The target was a GNAT family N-acetyltransferase, a type of enzyme that transfers acetyl groups from acetyl-CoA. The site on it consisted mostly of loops, with some strand and helix.

Target sequence: MHNALRTASGSPHGSGPAEPAAAGDPPDPGRAARTPLAGVRVRHARADEAARILAFWRRAAEGVSISDDEDGVLRLITRDPQALLLAEWEGEPAGTVIAGFDGWRCHLYRLAVAPELRRRGVASALLAAAEERFAALGGRRGDAMVLDRNEAAHRAWQSAGYQREPQWSRWVKAL

Starting design, a helical minibinder of 77 residues: GPREAFIQKLRNLRQEYQVRKRGIIEFFNRKIAEARAAGKSQAVVERYQSLRPEFLRDAKGFYLQEVRNAIAAYLAQ

In silico complex, binder last:
């Protein structure tokens, strides 16, 4: 799952439901299970990883946020050491999510999965860890912002149990 | 209109697939090269060599299914 949340650029890309076996290929017992990638580990990002995370987002996430700079990431990790979750596979970044808690509400940002590792359970592992954190903090609801045109992200969030709330709109001002 | 939206959907699907495909190729080629440079066993190298086509088949299968879904949705309009 790439991070389609809150992108400023409005990239035209867009993933969907669990993949069936490829047409015309012989069955592959290892693929037949569509099993989550074994050995994915989720942990908190460290403060010294801000540049590494930014490099990952440039490759794996759609769009650019005004907060996507090294100082912004470092501020996030320093202020809330448990918010930025990093998934790894084979010693490499596989995905991220920011499980933000502002003392009042639970917010998800920057859910992104390396293109090569998509549809192998990385996003699900990240969301499970984020939701576990929210529950431990007394959170009762998590939310995410998804570009209207990103149909793949809409399907992914829906399959993860999230519901669209179209009665609201987001109003913004540059500061 | 509906035809233009459908064509754009197909272009987006193809572009997403190409990014994923390139990422798979580059990732596994790098892991293989790193394993060889570090003197890892042939079994480690062979594991990455076997995973690369598996990942490529999955990416292609997903792409083709999404194209079929888009065609079905367009024809149902």
């Amino acid at each position: 799952m790439h991070n389609a949340l809150r992108t400023a650029s409005g990239s035209p890309h867009g993933s969907g439901p669990a993949e069936p076996a490829a047409a015309g290929d012989p069955p592959d017992p290892g693929r037949a299970a569509r099993t989550p990638l074994a050995g994915v580990r989720v942990r908190h990002a460290r403060a010294d990883e801000a540049a590494r995370i930014l490099a990952f987002w440039r490759r794996a996430a759609e769009g650019v946020s005004i907060s996507d700079d090294e100082d912004g990431v470092l501020r996030l990790i320093t202020r809330d050491p448990q918010a930025l979750l990093l998934a790894e596979w084979e010693g490499e970044p596989a995905g991220t999510v920011i499980a933000g808690f502002d003392g009042w509400r639970c917010h998800l940002y920057r859910l992104a999965v390396a293109p090569e590792l998509r549809r192998r359970g990385v996003a699900s592992a990240l969301l499970a860890a984020a939701e576990e954190r929210f529950a431990a903090l007394g959170g009762r609801r998590g939310d995410a912002m998804v570009l209207d045109r990103n149909e793949a992200a809409h399907r992914a969030w829906q399959s993860a149990g999230y519901q669209r709330e179209p009665q609201w709109s987001r109003w913004v001002k540059a500061l | 209109g509906p035809r233009e939206a459908f064509i754009q959907k197909l272009r987006n699907l193809r572009q997403e697939y190409q990014v994923r495909k390139r990422g798979i190729i580059e990732f596994f080629n790098r892991k293989i090269a790193e394993a060889r440079a570090a003197g890892k066993s042939q079994a480690v190298v062979e594991r990455y060599q076997s995973l690369r086509p598996e990942f490529l088949r999955d990416a292609k299968g997903f792409y083709l299914q999404e194209v079929r879904n888009a065609i079905a949705a367009y024809l149902a309009q």

One part of the target's site set W89 beside the acidic E90 and E92. Another was a loop running from P115, E116 and L117 into the basic R118, R119 and R120. All structures and binding outcomes described here were computed by a predictive model, not measured in a laboratory. Each candidate was made by swapping residues in the best design so far.

## Candidate 1: R20A

In the binder's first helix, R20 hydrogen-bonded to the backbone of target R118 but lay near the like-charged R119. For binding to the target, R20A was predicted to be beneficial, and it was carried forward. Alanine only grazed target P115 and E116, the binder shifted, and its K9 lost a salt bridge to target E151. Relief from repulsion may have outweighed the lost bonds.

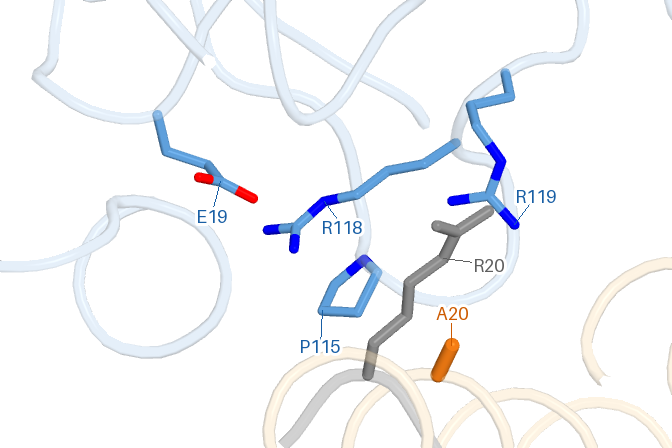
R20A is shown near target P115, R118 and R119, with the old side chain gray, the new one orange and target residues blue. In every panel, a dashed line is a polar contact in that particular model; the text counts only contacts that most of the models share.

## Candidate 2: F27R

F27, also in the first helix, rested against target W89, E92 and E116. For this binder, F27R was modelled as binding-neutral and was not kept. Arginine lay along target W89, E116 and L117, formed salt bridges with E92 and E116, and hydrogen-bonded to the P93 backbone. Repulsion from nearby target R59 may have offset those gains.

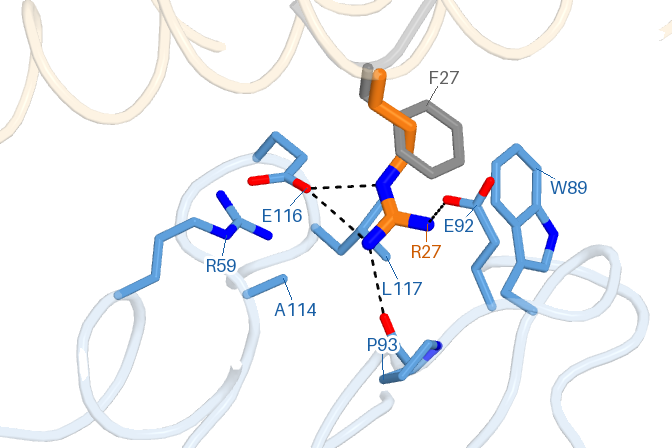
F27R is shown with target R59, W89, E92, P93, E116 and L117.

## Candidate 3: F27W and R30M

Binder F27 touched target W89, E92 and E116, while R30, a turn along, formed a salt bridge with E92. The short version for F27W with R30M: worse predicted binding. Tryptophan retained the ring's partners and added target E90, while methionine merely leaned on E92. The lost charge pair or the bulkier ring could have been responsible.

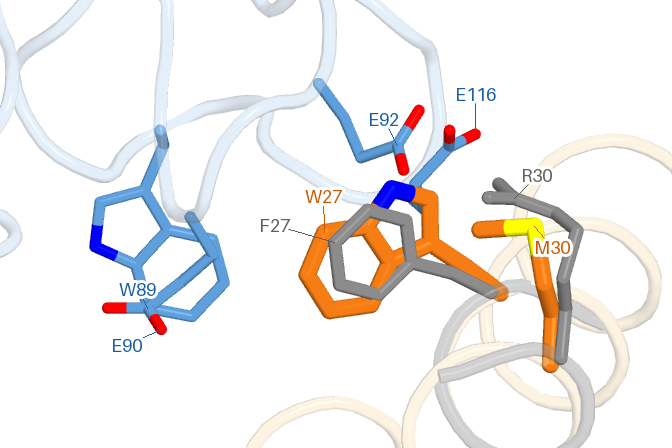
F27W and R30M appear beside target W89, E90, E92 and E116.

## Candidate 4: G23T

G23, in the first helix, made only glancing contact with target E116. The predicted effect of G23T was much weaker binding. Threonine pressed against E116 and binder F55 gained contact with target E116 and L117, but binder V19 came off target P115. A side chain that branches next to the backbone may have been awkward in so close an approach.

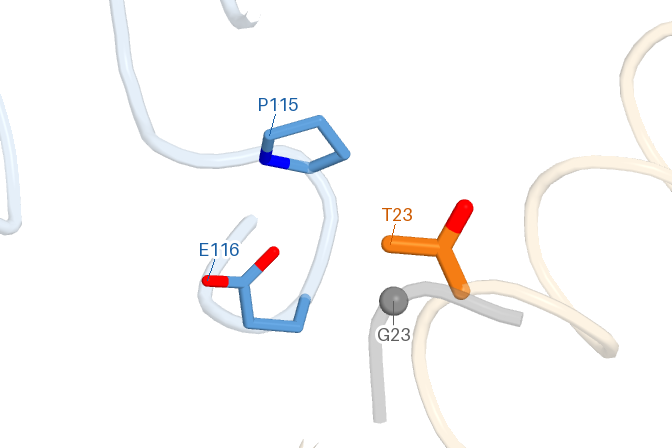
G23T is drawn with target P115 and E116.

## Candidate 5: R47M and N69M

In the second helix, R47 formed a salt bridge with target E90, while N69 had no consistent partner. In this model, R47M with N69M appeared to leave the binder worse at binding the target. M47 made no lasting contact and M69 only brushed target R155. Although binder K9 regained its bridge to target E151, losing the E90 pairing was a plausible cost, one not tested alone here.

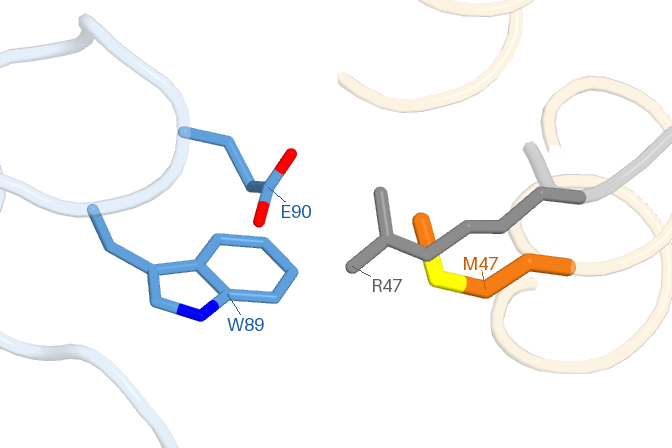
R47M is shown near target W89 and E90.

## Candidate 6: G23I and K31R

Binder G23 grazed target E116, and K31 formed a salt bridge with target E92 and a hydrogen bond to the E90 backbone. For binding to the target, G23I with K31R was predicted to be very harmful. The binder could not be placed reliably, so no contacts explained the result. Isoleucine branches as threonine does, which cast suspicion on G23I without clearing K31R.

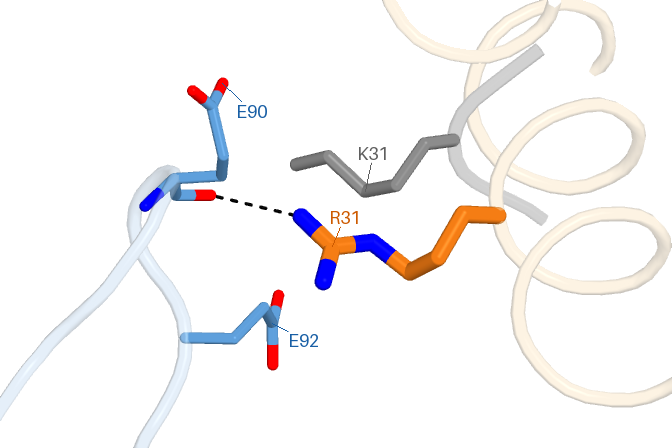
K31R appears with target E90 and E92.

## Candidate 7: L51E and F55S

Along the second helix, L51 lay against target W89, and F55 against target L37 and R120. For this binder, L51E with F55S was computed to be binding-neutral, and the pair was not retained. In a shifted pose, E51 touched target L37 and engaged R120 through a salt bridge and a backbone hydrogen bond, while S55 also hydrogen-bonded to R120. These polar contacts may have roughly repaid the loss of the hydrophobic side chains.

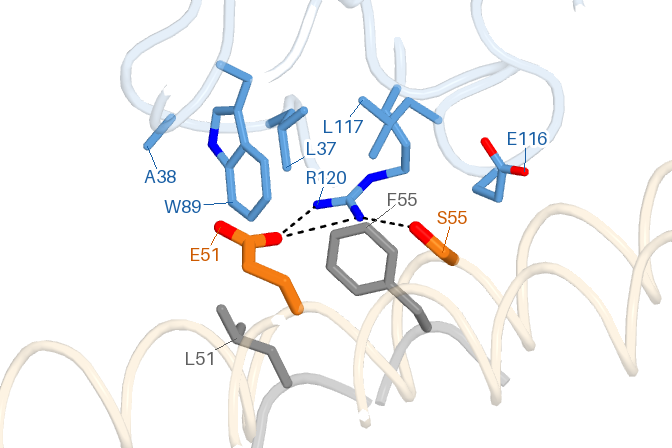
L51E and F55S are drawn with target L37, W89, L117 and R120.

## Candidate 8: F27H and Q65S

Binder F27 sat against target W89, E92 and E116, whereas Q65, in the second helix, had no regular contact. The short version for F27H with Q65S: much worse predicted binding. No dependable arrangement of the complex emerged. The smaller, more polar histidine may have covered the patch less well than phenylalanine or a long arginine, though its effect could not be separated from that of Q65S.

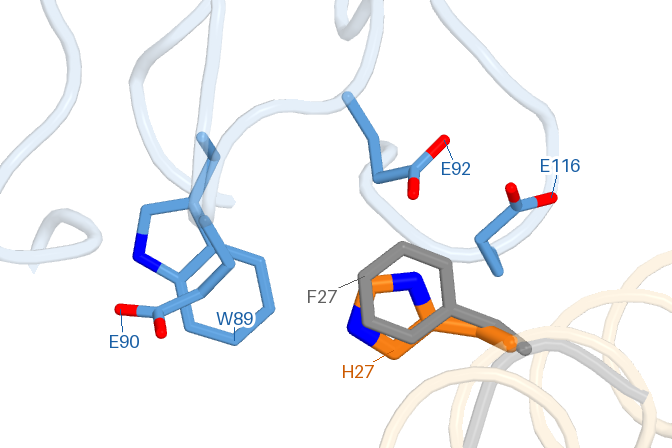
F27H is laid onto the earlier design's pose, beside target W89, E90, E92 and E116.

## Candidate 9: E34D and L51H

E34, in the first helix, lay near the like-charged target E92, and binder L51 touched target W89. The expected effect of E34D with L51H was weaker binding. The shorter D34 had no persistent contact, and H51 scarcely reached W89. Any relief from repulsion was probably worth less than leucine's hydrophobic fit against the tryptophan.

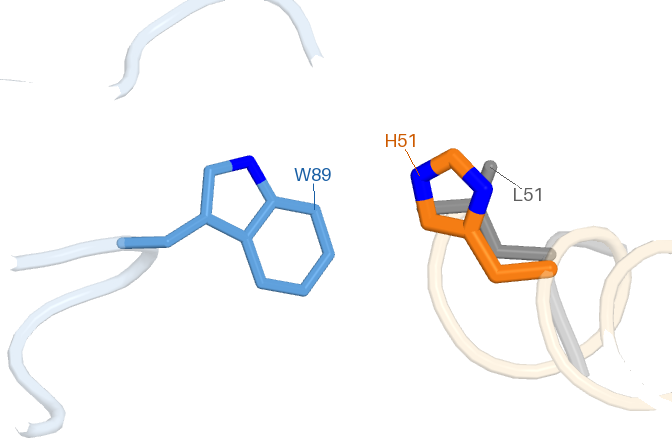
L51H is shown next to target W89.

## Candidate 10: F55K and F62R

In the second helix, F55 rested on target L37 and R120, and F62 on target R119. In this model, F55K with F62R appeared to leave the binder far worse at binding the target. Its placement was too uncertain to read contacts from. Bringing positive charges toward an arginine-rich loop was a plausible cause, but neither swap could be singled out.

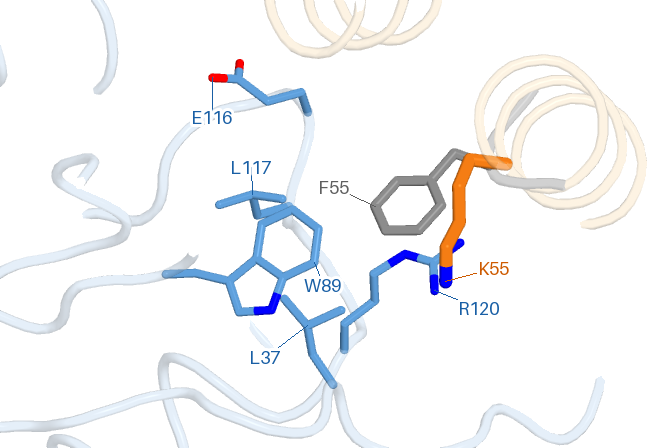
F55K is overlaid on the earlier design's pose, near target L37, L117 and R120.

## Candidate 11: Y48L and F62Y

Y48, in the second helix, lay against target E90 and hydrogen-bonded to it, while binder F62 touched target R119. For binding to the target, Y48L with F62Y was predicted to be very harmful. Y62 stayed on R119, but L48 lost touch with the target, the pose moved, and binder V19 left target P115. This pointed to the loss of the ring and hydroxyl at position 48, although F62Y may have contributed.

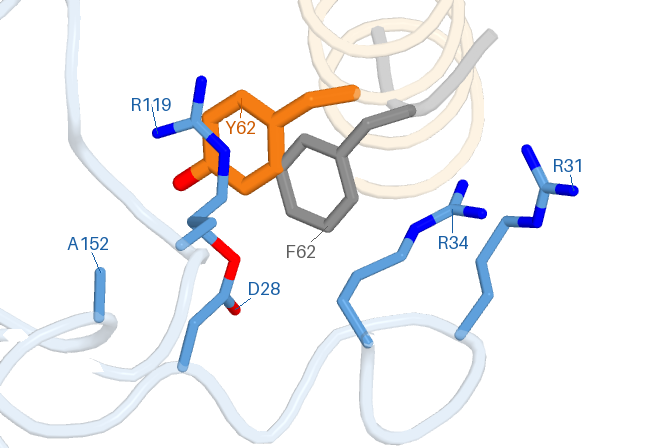
F62Y appears with target R31, R34 and R119.

## Candidate 12: R47Y

This swap changed only binder R47, a salt-bridge partner of target E90. For this binder, R47Y was predicted to hinder binding. Tyrosine just skimmed target W89 and E90, and the return of the bridge from binder K9 to target E151 did not compensate. Together with the methionine variant, this suggested that positive charge was what mattered at position 47.

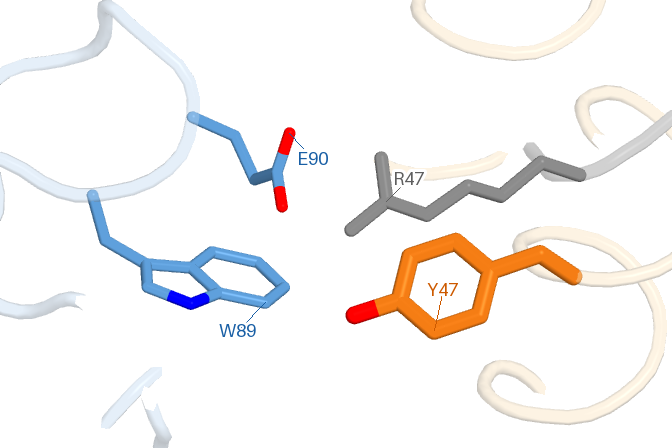
R47Y is drawn beside target W89 and E90.

## Candidate 13: G23K

Here lysine replaced binder G23, which had lightly touched target E116. The short version for G23K: binding was expected to be worse. Lysine settled against target P115 without forming a salt bridge to E116, and binder V19 lost its own P115 contact. The penalty was milder than threonine's, perhaps because a flexible, unbranched chain could bend partly out of a tight space.

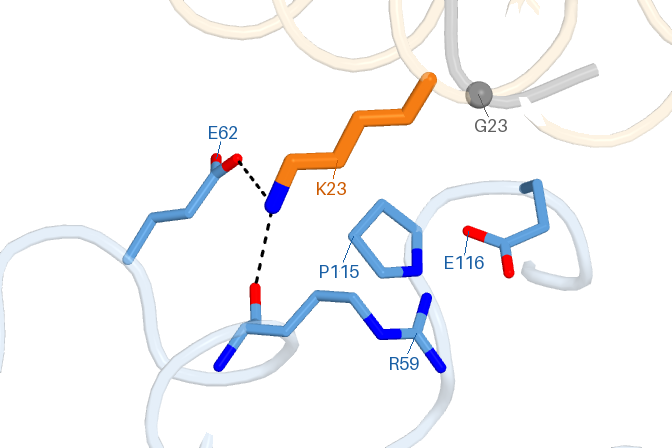
G23K is shown with target R59, E62, P115 and E116.

## Candidate 14: Y48R

Binder Y48 held target E90 through packing and a hydrogen bond. The computed effect of Y48R was much weaker binding. Arginine paired with target E92 instead, and the binder moved: its V19 and I24 came off target P115 and E116, and its R30 approached the like-charged target R59. The new salt bridge seemed to come at the expense of the wider fit.

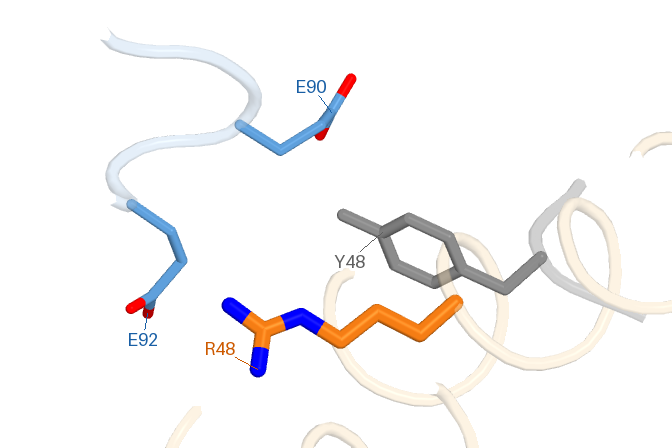
Y48R appears beside target E90 and E92.

## Candidate 15: Y48R and E54W

Binder Y48 engaged target E90, while E54, further along the same helix, only grazed target R120. In this model, Y48R with E54W appeared to leave the binder far worse at binding the target. R48 again paired with target E92 in a shifted pose, with the same first-helix losses. W54 reached target T35 and binder E16 bridged to target R31, but these additions evidently could not make up for Y48R.

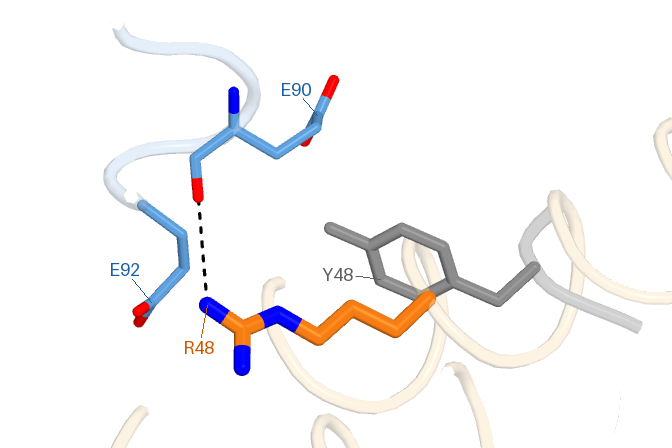
The Y48R swap of this pair is drawn with target E90 and E92.

## Candidate 16: G23A and S41P

Binder G23 brushed target E116, and S41, in the loop between the helices, had no stable target contact. For binding to the target, G23A with S41P was predicted to be beneficial, and both joined R20A in the best design so far. As the pose adjusted, A23 nestled against target P115 and E116, and binder F55 reached target L117. A methyl group may have filled a space too small for larger side chains. P41 stayed off the target but might have stiffened the loop, so the credit could not be assigned.

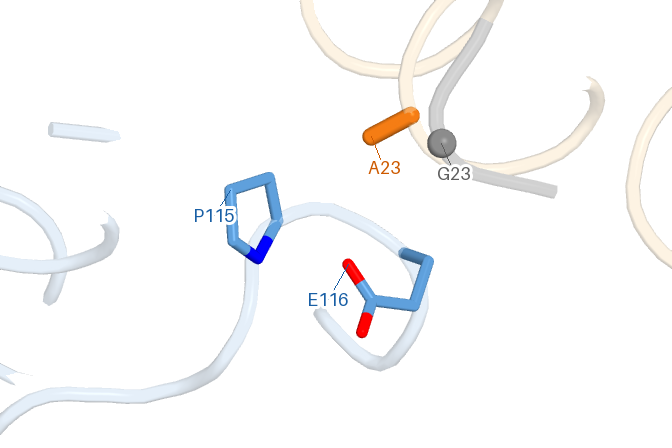
G23A is shown next to target P115 and E116.

## Candidate 17: A20I and F62D

Binder A20 now only skimmed target P115, and F62 lay on target R119. For this binder, A20I with F62D was predicted to help binding, and both were carried forward. I20 fitted against P115, while D62 kept contact with R119 and formed a salt bridge with target R34. In the shifted pose, binder D58 also bridged to R34, and E66 to R119, though F55 left target L37. Added hydrophobic contact and a better charge match may both have contributed.

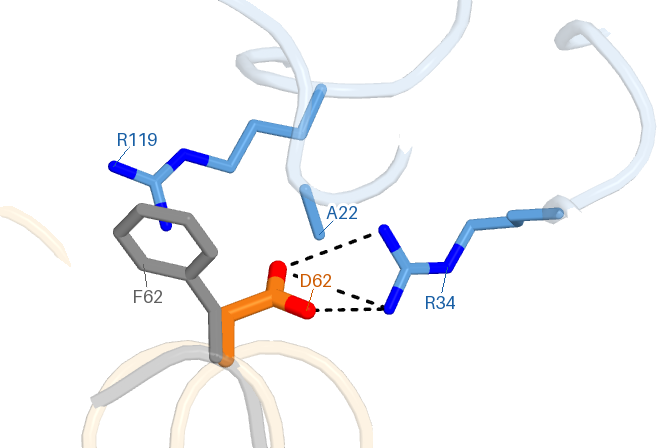
F62D is shown near target R34 and R119, with the old binder laid onto the new pose.

## Candidate 18: F55D

Binder F55 rested against target R120. The short version for F55D: much worse predicted binding. Both D55 and binder E54 formed salt bridges with R120, but the pose moved, separating binder A23 from target E116 and binder K9 from target E151. Since serine had been tolerated here alongside L51E, losing the ring may not have been the whole cause. A charge at this position perhaps drew the binder out of alignment.

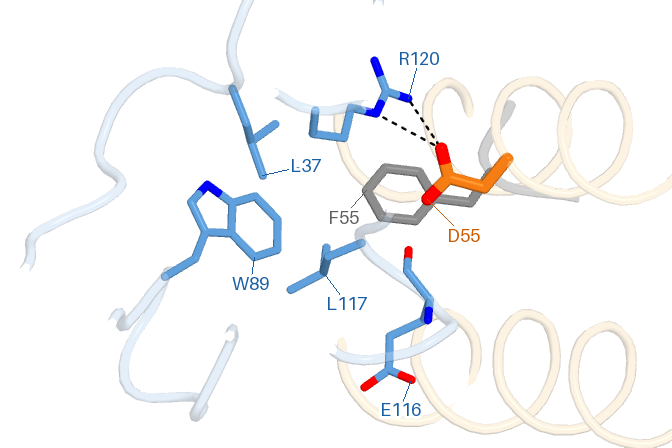
F55D appears with target L37, L117 and R120.

## What the predictions favored

The best design overall was candidate 17, which differed from the start by R20I, G23A, S41P and F62D and was predicted to bind far better.

Final sequence: GPREAFIQKLRNLRQEYQVIKRAIIEFFNRKIAEARAAGKPQAVVERYQSLRPEFLRDAKGDYLQEVRNAIAAYLAQ

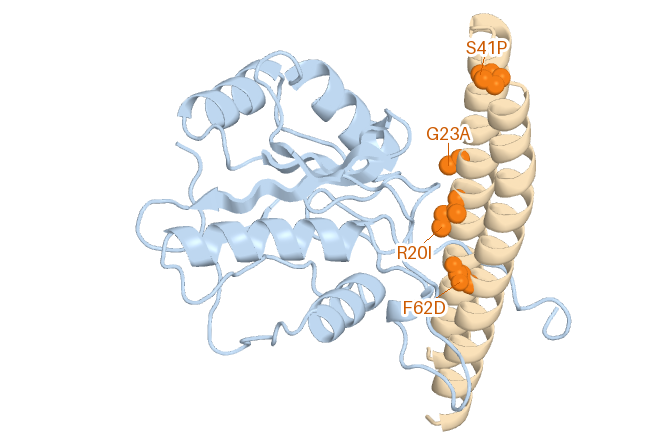
The whole final complex is shown with the target pale blue, the binder pale orange and the side chains that differ from the start as orange spheres.

On the binder's first helix, the predictions favored nonpolar side chains facing target P115 and E116: isoleucine at 20 and 24, and a small alanine at 23. Binder F27 and F28 covered target W89, with arginine an even trade at 27, while R30 and K31 supplied positive charge for target E92.

On the second helix, they favored arginine at 47 and tyrosine at 48 for target E90, leucine at 51 for target W89, and phenylalanine at 55 for target R120, although E51 with S55 did about as well. Further along, the acidic D58, D62 and E66 matched the patch formed by target R34, R119, R120 and R155. Several of these residues were never varied, or changed only in pairs, so their individual roles remained inferences.

The predictions argued against side chains larger than alanine at 23, especially branched ones, against replacing R47 or Y48, and against aspartate at 55 or positive charges facing the target's arginine-rich loop. A new salt bridge was not enough in itself when the binder's existing fit was lost in making it.